# Designing a nanobody against a RelE/ParE family toxin

A tryptophan on a strand near the N-terminus was the landmark of this site, which also took in neighbouring helices carrying both hydrophobic and acidic side chains. The target was a RelE/ParE family toxin from a type II toxin-antitoxin system of Sphingomonas, and the binder was a nanobody. Binding was never measured: every structure and outcome here came from prediction.

Target sequence: MAIVSWSIAASVELQAIIDFIDLSDSPAADRLGRRLAAAARSLDTFPNRGCEIAPGIRQLSVVYPYLIRYRVAGDRFEILSVRHGARDEDG

Starting nanobody: QVQLQESGGGLVQAGGSLRLSCAASGNTSGYKDKGWYRQAPGKEREFVAGIVGNVALVYADSVKGRFTISRDNAKNTVYLQMNSLKPEDTAVYYCAVGRRNTIFNPGALPYWGQGTQVTVSS

Here is the predicted structure of the unmutated complex.
Amino acid sequence: MAIVSWSIAASVELQAIIDFIDLSDSPAADRLGRRLAAAARSLDTFPNRGCEIAPGIRQLSVVYPYLIRYRVAGDRFEILSVRHGARDEDG
Amino acid sequence: QVQLQESGGGLVQAGGSLRLSCAASGNTSGYKDKGWYRQAPGKEREFVAGIVGNVALVYADSVKGRFTISRDNAKNTVYLQMNSLKPEDTAVYYCAVGRRNTIFNPGALPYWGQGTQVTVSS
Repeated sequence: MAIVSWSIAASVELQAIIDFIDLSDSPAADRLGRRLAAAARSLDTFPNRGCEIAPGIRQLSVVYPYLIRYRVAGDRFEILSVRHGARDEDG
Repeated sequence: QVQLQESGGGLVQAGGSLRLSCAASGNTSGYKDKGWYRQAPGKEREFVAGIVGNVALVYADSVKGRFTISRDNAKNTVYLQMNSLKPEDTAVYYCAVGRRNTIFNPGALPYWGQGTQVTVSS
């Protein structure tokens, strides 16, 4: 059984995203949290779902507009970051 | 109000395993952050593992690959499976629960268990 864990940095980023939405719409914040967690858990079954963006580093974009970066080490997956895709475009 | 009770601690030889349980009672619905902490004699309490925002599993570097946090929502219980135990894992283990943004600030966590001793002999 594969193990998916979150770095401290990624968990802080997740909390920031969820807390921002929670200010105005707590049910939407809860739904987003569950979708991001489900996307991360899907790596157990679909480890190549993300695109490789650097050696050993992949990016999962199935929860628009959020990007999940993760590392694969054997049967372990570590979530390294979660961020809003529009912020990466610097635009 | 929430009450937490740890169990499952004990004495084990190095390389062994223990499973800690943290049973919660009372109204826990608003407390989405859950964590395990430990304090060795003469040291500050340190984060071990947590569930952040009800969804993200986080581990201290010193325990990654050896410890696994999980939960059973029906029993309102959080678990810490500790494998490949080392003498440096000897400590009193505490569970705590809190609201979002509190798990990495133990001074802000409102509810703590009383602790369970884990002793790992060489």

Residues are numbered sequentially along each chain, not by an antibody scheme. In the starting model, the binder's CDR2 lay along the target's Trp6 strand, CDR3 met the helix running from Ile8 to Asp22, and the binder's Lys32 and Lys64 formed salt bridges with target Asp30 and Glu78, respectively. Each variant was made from, and compared with, the best design so far, called the working design.

## 1. Leu57Val and Arg100Met

The binder's Leu57, in CDR2, made a backbone-to-backbone hydrogen bond with target Trp6. Arg100, in CDR3, rested against the target's Ile18 and formed salt bridges with Asp22 and Asp30. With both swapped, the modelled interface deteriorated, and no reliable pose emerged. Valine branches close to the backbone and methionine has no charge, but the two effects could not be separated.

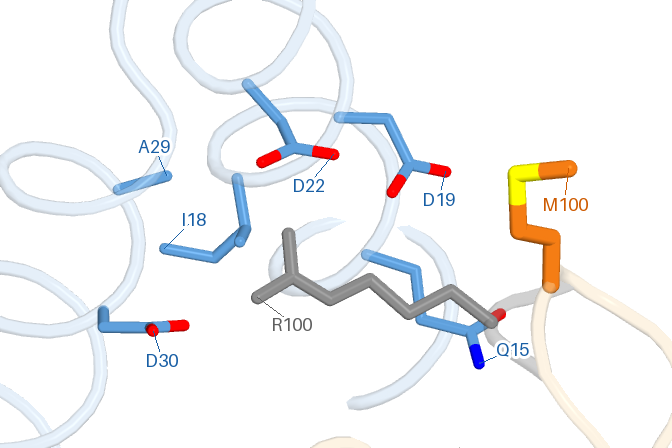
Arg100Met laid onto the earlier pose near target Ile18, Asp22 and Asp30, with the old side chain gray, the new one orange and target residues blue. Each close-up shows one of several predicted models, with close polar atoms joined by dashes; the text goes by what most predictions agree on, which may be fewer bonds.

## 2. Leu57Pro

Proline alone replaced the leucine whose backbone paired with target Trp6. Predicted affinity was lower, and the binder could not be placed with confidence. Proline lacks an amide hydrogen and restricts the backbone, so it probably suited strand pairing poorly.

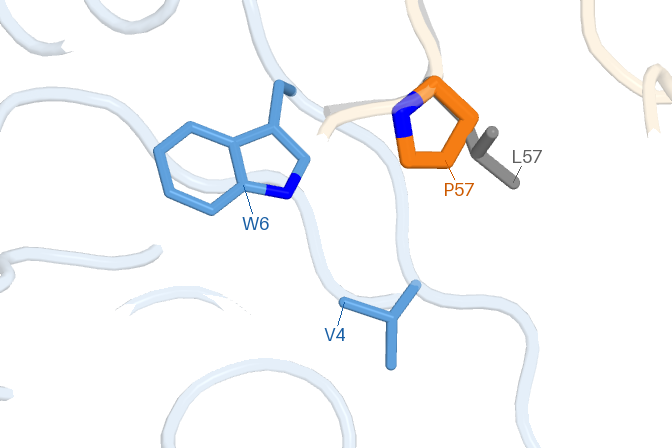
Leu57Pro beside target Val4 and Trp6.

## 3. Asp33Gln and Val58Asp

Asp33, in the binder's CDR1, only grazed target Gln15, while Val58, in CDR2, lay lightly against Trp6, Ser7, Ile8 and Ser11. This pair of swaps was expected to hurt. The pose became uncertain. A charge beside target Ile8 may have been costly to shield from water, though the glutamine could also have been responsible.

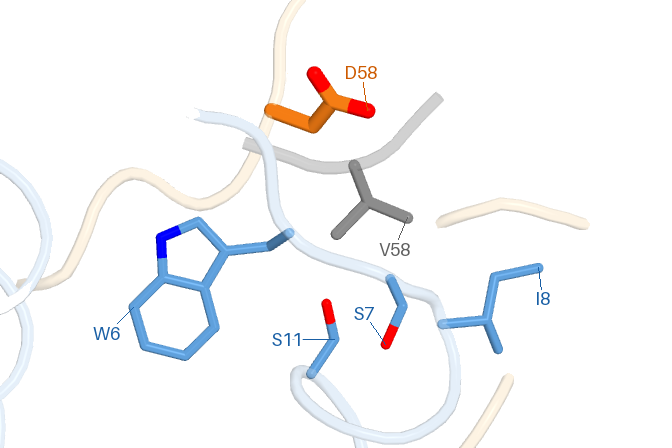
Val58Asp with target Trp6, Ser7, Ile8 and Ser11.

## 4. Leu57Gly

This swap removed the side chain from the binder residue paired with target Trp6. The modelled interaction got weaker, leaving no trustworthy pose. Glycine can still make backbone hydrogen bonds, so leucine had perhaps helped to hold the strand in a shape suitable for pairing.

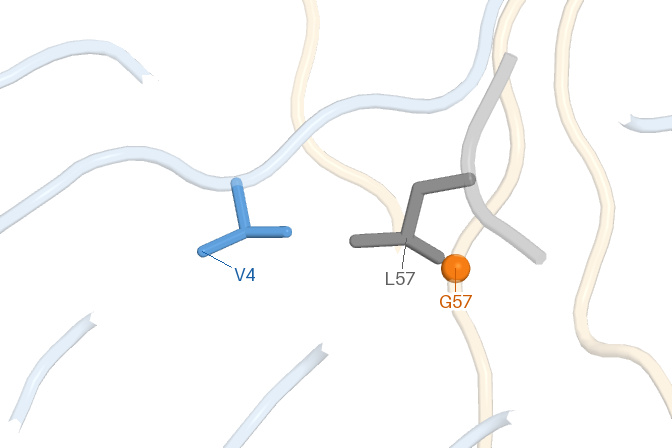
Leu57Gly near target Val4.

## 5. Arg100Tyr

Tyrosine replaced the arginine that touched target Ile18 and paired with Asp22 and Asp30. Predicted affinity was essentially unchanged. Tyr100 lay against target Asp19, and the binder's Asn101 gained a backbone hydrogen bond to Gln15. These contacts may have offset the lost salt bridges, which often contribute little when exposed to water. The working design kept arginine.

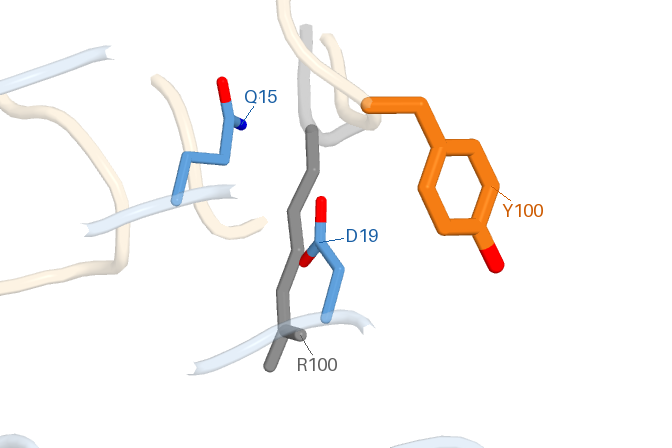
Arg100Tyr near target Gln15 and Asp19, with the old binder laid onto the new pose.

## 6. Val52Ile and Leu57Phe

Both swaps enlarged CDR2 side chains: Val52 sat against target Ser11 and Gln15, and Leu57 paired with Trp6. Together they were predicted to diminish binding. No dependable pose was found, and although crowding was plausible, neither swap could be singled out. Every variant so far that had replaced Leu57 had fared worse.

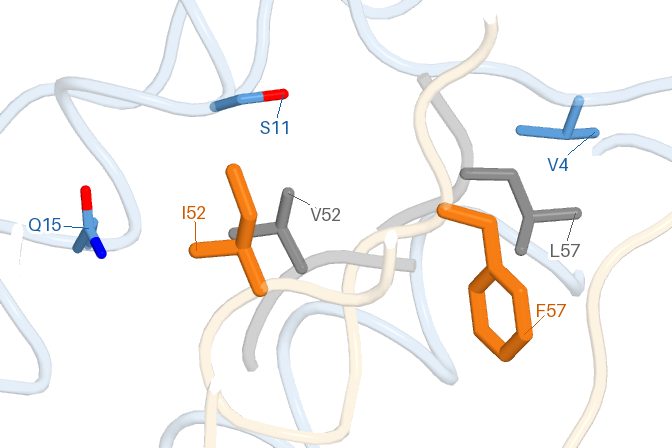
Val52Ile and Leu57Phe with target Val4, Ser11 and Gln15.

## 7. Val58Glu and Asn101Asp

Acidic residues replaced the binder's Val58, which brushed target Trp6 through Ile8 and Ser11, and Asn101 of CDR3, which hydrogen-bonded to Asp19. The modelled interface deteriorated and its arrangement was left in doubt. Asp101 might have repelled target Asp19, or Glu58 might have been unwelcome beside Ile8.

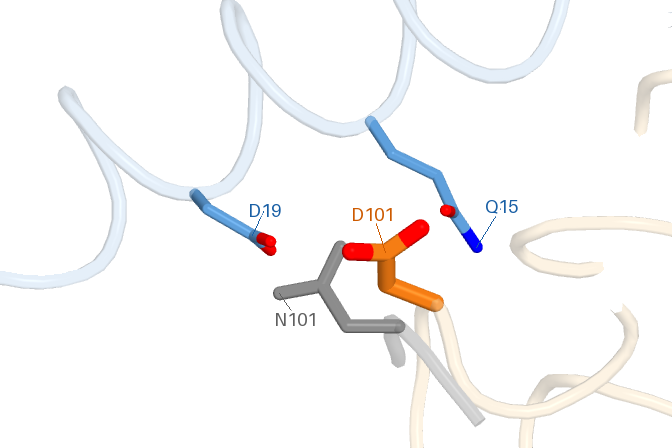
Asn101Asp laid onto the earlier pose near target Gln15 and Asp19.

## 8. Arg100Phe

Phenylalanine took the place of the arginine that reached target Ile18, Asp22 and Asp30. The modelled interaction stayed about as strong, and the swap was not kept. Like tyrosine, Phe100 leaned on target Asp19, suggesting that a large ring could stand in for arginine without either a charge or a hydroxyl.

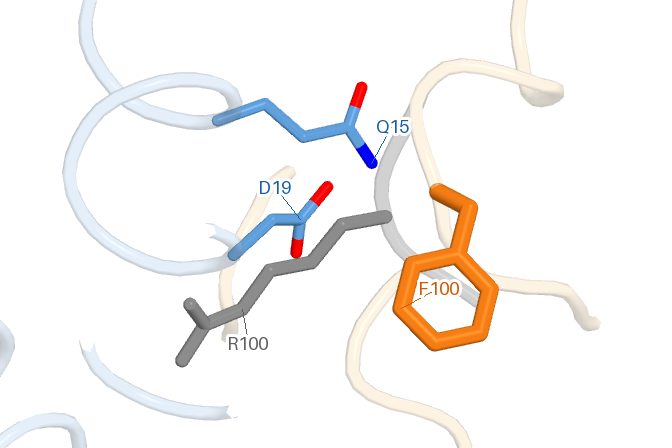
Arg100Phe near target Gln15 and Asp19, with the old binder laid onto the new pose.

## 9. Asn101Ser

A shorter polar residue replaced the asparagine that hydrogen-bonded to target Asp19. This was expected neither to help nor to hurt. Ser101 rested against target Gln15 instead, so the original bond appeared replaceable. The starting nanobody remained the working design.

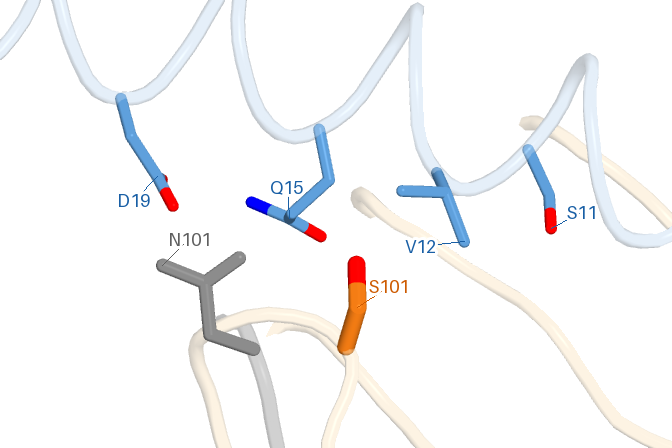
Asn101Ser with target Ser11, Val12, Gln15 and Asp19.

## 10. Val58Thr

Val58 had made only glancing contact with target Trp6, Ser7, Ile8 and Ser11. With threonine there, the modelled interface improved. Thr58 settled against Ile8 and Ser11 and hydrogen-bonded to the serine. Threonine is shaped like valine but has a hydroxyl in place of one methyl, so it probably satisfied the polar neighbour while preserving the fit. This variant became the working design.

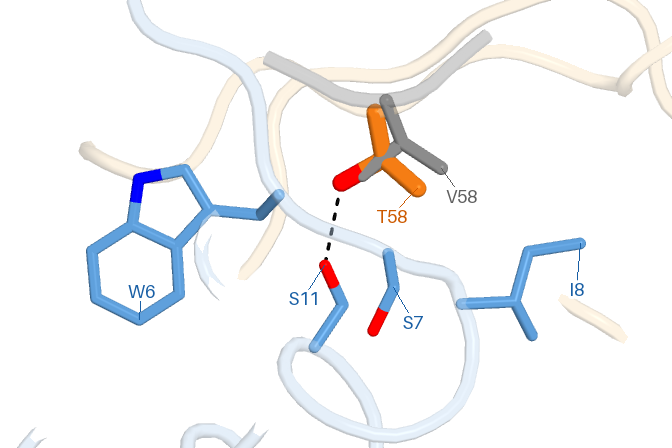
Val58Thr with target Trp6, Ser7, Ile8 and Ser11.

## 11. Asp33Asn and Val55Phe

The binder's Asp33 hardly touched target Gln15, and Val55, in CDR2, lay against the target's Gly33 and Ala37. Predicted affinity was higher with the two swaps, and both were carried forward.

Asn33 still only grazed Gln15, but Phe55 reached target Trp6, Leu14 and Leu36 as well as Gly33 and Ala37. The binder's Thr58 also gained a hydrogen bond to the Trp6 backbone. A ring covering this hydrophobic patch was an attractive explanation, but removing a negative charge near an acidic helix could also have contributed, and neither swap was tested alone.

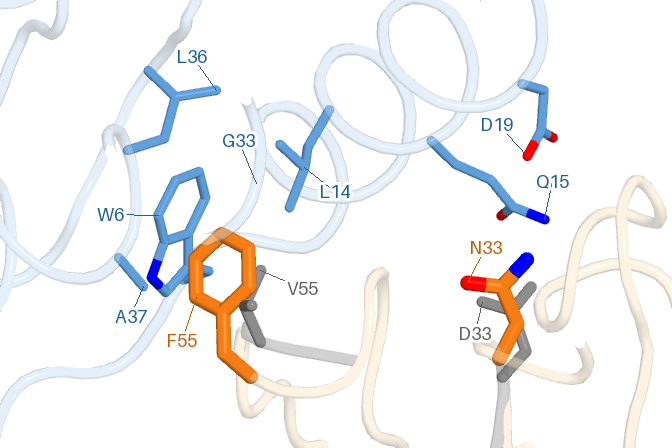
Val55Phe and Asp33Asn with target Trp6, Leu14, Gln15, Gly33, Leu36 and Ala37.

## 12. Ile103Leu

Ile103, in the binder's CDR3, made marginal contact with target Gln15. Swapping it for its isomer left predicted affinity about the same. Leu103 had no consistent contact with the target, so that light touch seemed to matter little. Isoleucine was retained.

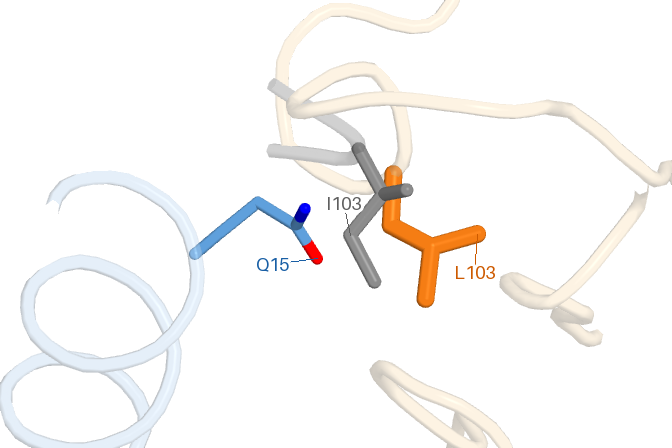
Ile103Leu near target Gln15.

## 13. Thr58Ile

The binder's Thr58 touched target Ile8 and hydrogen-bonded to Ser11 and the Trp6 backbone. With isoleucine, the modelled interaction got much weaker. Ile58 lay against Trp6 and Ser11 without those bonds, while the binder's Phe55 left target Trp6, Leu14 and Leu36 and met Arg34. Losing the hydroxyl and adding bulk had probably disturbed the seating of CDR2 as a whole.

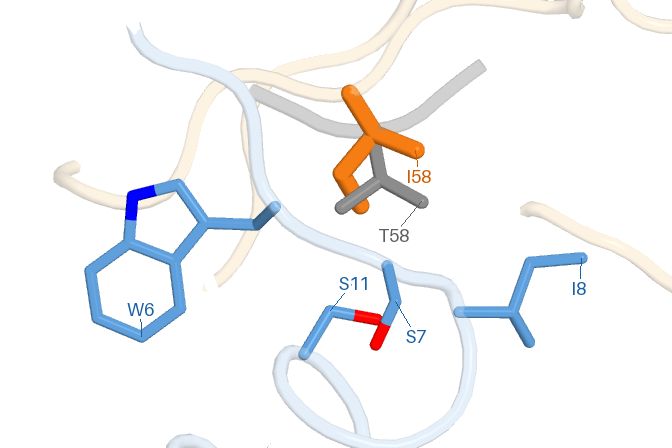
Thr58Ile with target Trp6, Ser7, Ile8 and Ser11.

## 14. Ile103Ala

Alanine replaced the isoleucine that brushed target Gln15. The swap was predicted to diminish binding sharply.

Ala103 still grazed Gln15, so its own contacts did not explain the result. Elsewhere, the binder's Phe55 lost target Trp6 and Leu36, and Asn101 lost a backbone hydrogen bond to Gln15. Binder Asn33 and the Arg100 backbone gained bonds to Gln15, and Phe47 met target Ile8. Since leucine had been tolerated, bulk at position 103 may have supported the binder's own loop structure.

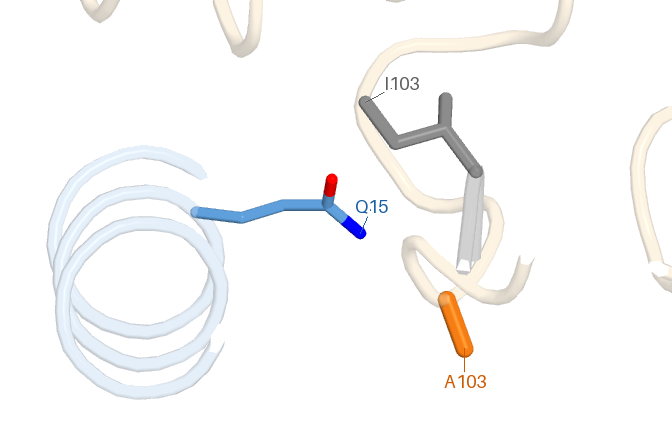
Ile103Ala near target Gln15, with the old binder laid onto the new pose.

## 15. Gly53Leu

Gly53, in the binder's CDR2, had no lasting contact with the target. Leucine was predicted to boost binding greatly, and this variant became the working design.

Leu53 nestled against target Leu14 and Ile18, probably covering hydrophobic helix surface that glycine could not reach. The binder's Asn33 and the Arg100 backbone gained hydrogen bonds to target Gln15, while Asn101 lost its backbone bond there and Phe55 lost contact with Leu36.

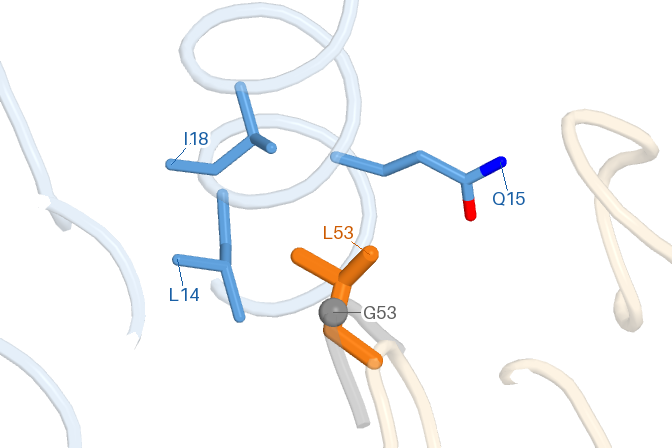
Gly53Leu with target Leu14, Gln15 and Ile18.

## 16. Ala56Val and Arg100Thr

Ala56, in CDR2, sat against target Trp6. Arg100 by now touched target Asp19, formed a salt bridge with Asp22 and bonded to Gln15 through its backbone. The modelled interface deteriorated badly when both were swapped.

Val56 reached Trp6 and Leu14, but the binder's Phe55 lost those same residues and met target Arg34. Thr100 only skimmed Gln15 and Asp19. The binder's Val52 lost Ser11, Asn101 touched Gln15, and Asp61 came near the like-charged target Glu78. Valine may have displaced the phenylalanine, or threonine may have been too short to replace arginine.

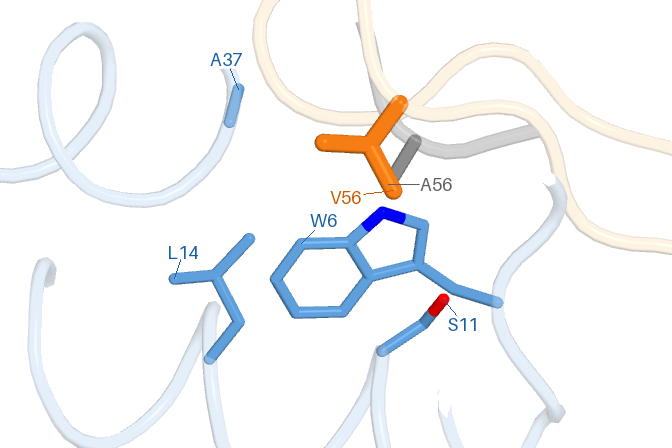
Ala56Val with target Trp6, Ser11, Leu14 and Ala37.

## 17. Asn33Gly and Ala56Met

The binder's Asn33 hydrogen-bonded to target Gln15, and Ala56 rested on Trp6. Predicted affinity was far lower with this pair.

Gly33 of the binder made no stable contact. Met56 spread over target Trp6, Ser11 and Leu14, while binder Val52 lost Ser11 and Leu53 lost Leu14 and Ile18; Arg100 gained a salt bridge with Asp19. As with valine, a larger residue at 56 seemed to compete with its neighbours, although the missing asparagine could also have accounted for the decline.

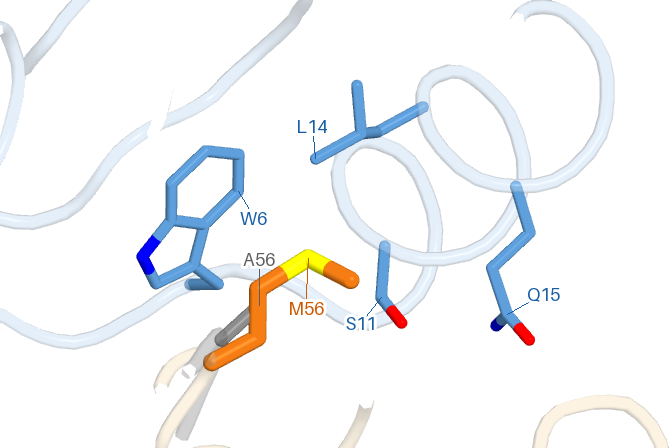
Ala56Met with target Trp6, Ser11, Leu14 and Gln15.

## The resulting design

Variant 15 was the best overall, carrying Asp33Asn, Gly53Leu, Val55Phe and Val58Thr. Its modelled interface was much improved over the start and was predicted with confidence.

Final nanobody: QVQLQESGGGLVQAGGSLRLSCAASGNTSGYKNKGWYRQAPGKEREFVAGIVLNFALTYADSVKGRFTISRDNAKNTVYLQMNSLKPEDTAVYYCAVGRRNTIFNPGALPYWGQGTQVTVSS

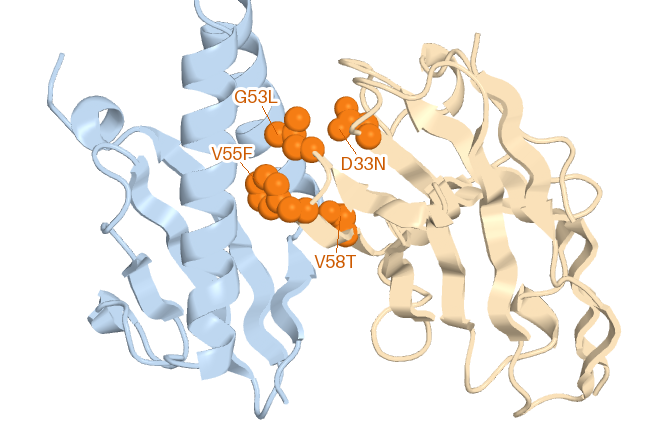
The whole final complex, with the target pale blue, the binder pale orange and side chains that differ from the start as orange spheres.

## What this target wanted

The predictions favored an interface carried mainly by CDR2. Binder Leu57 paired its backbone with target Trp6, and Thr58 supplied a small hydroxyl-bearing side chain for Ser11 and the Trp6 backbone. Leu53 covered target Leu14 and Ile18, while Phe55, adopted together with Asn33, covered Trp6, Leu14, Gly33 and Ala37. Compact residues at binder positions 52 and 56 appeared to leave room for this packing.

Around that core, binder Asn33 bonded to target Gln15, position 100 accepted arginine or an aromatic ring, position 101 accepted asparagine or serine, and position 103 preferred a bulky aliphatic residue. Binder Lys32, Tyr59, Lys64 and Phe104 also contacted the target but were never varied.

The predictions argued against proline or glycine at 57, isoleucine at 58 and alanine at 103. Less certainly, because those swaps came in pairs, they disfavored acidic residues at 58 or 101 and larger ones at 52 or 56. Added hydrophobic bulk was favored where it reached uncovered target surface without dislodging a neighbour.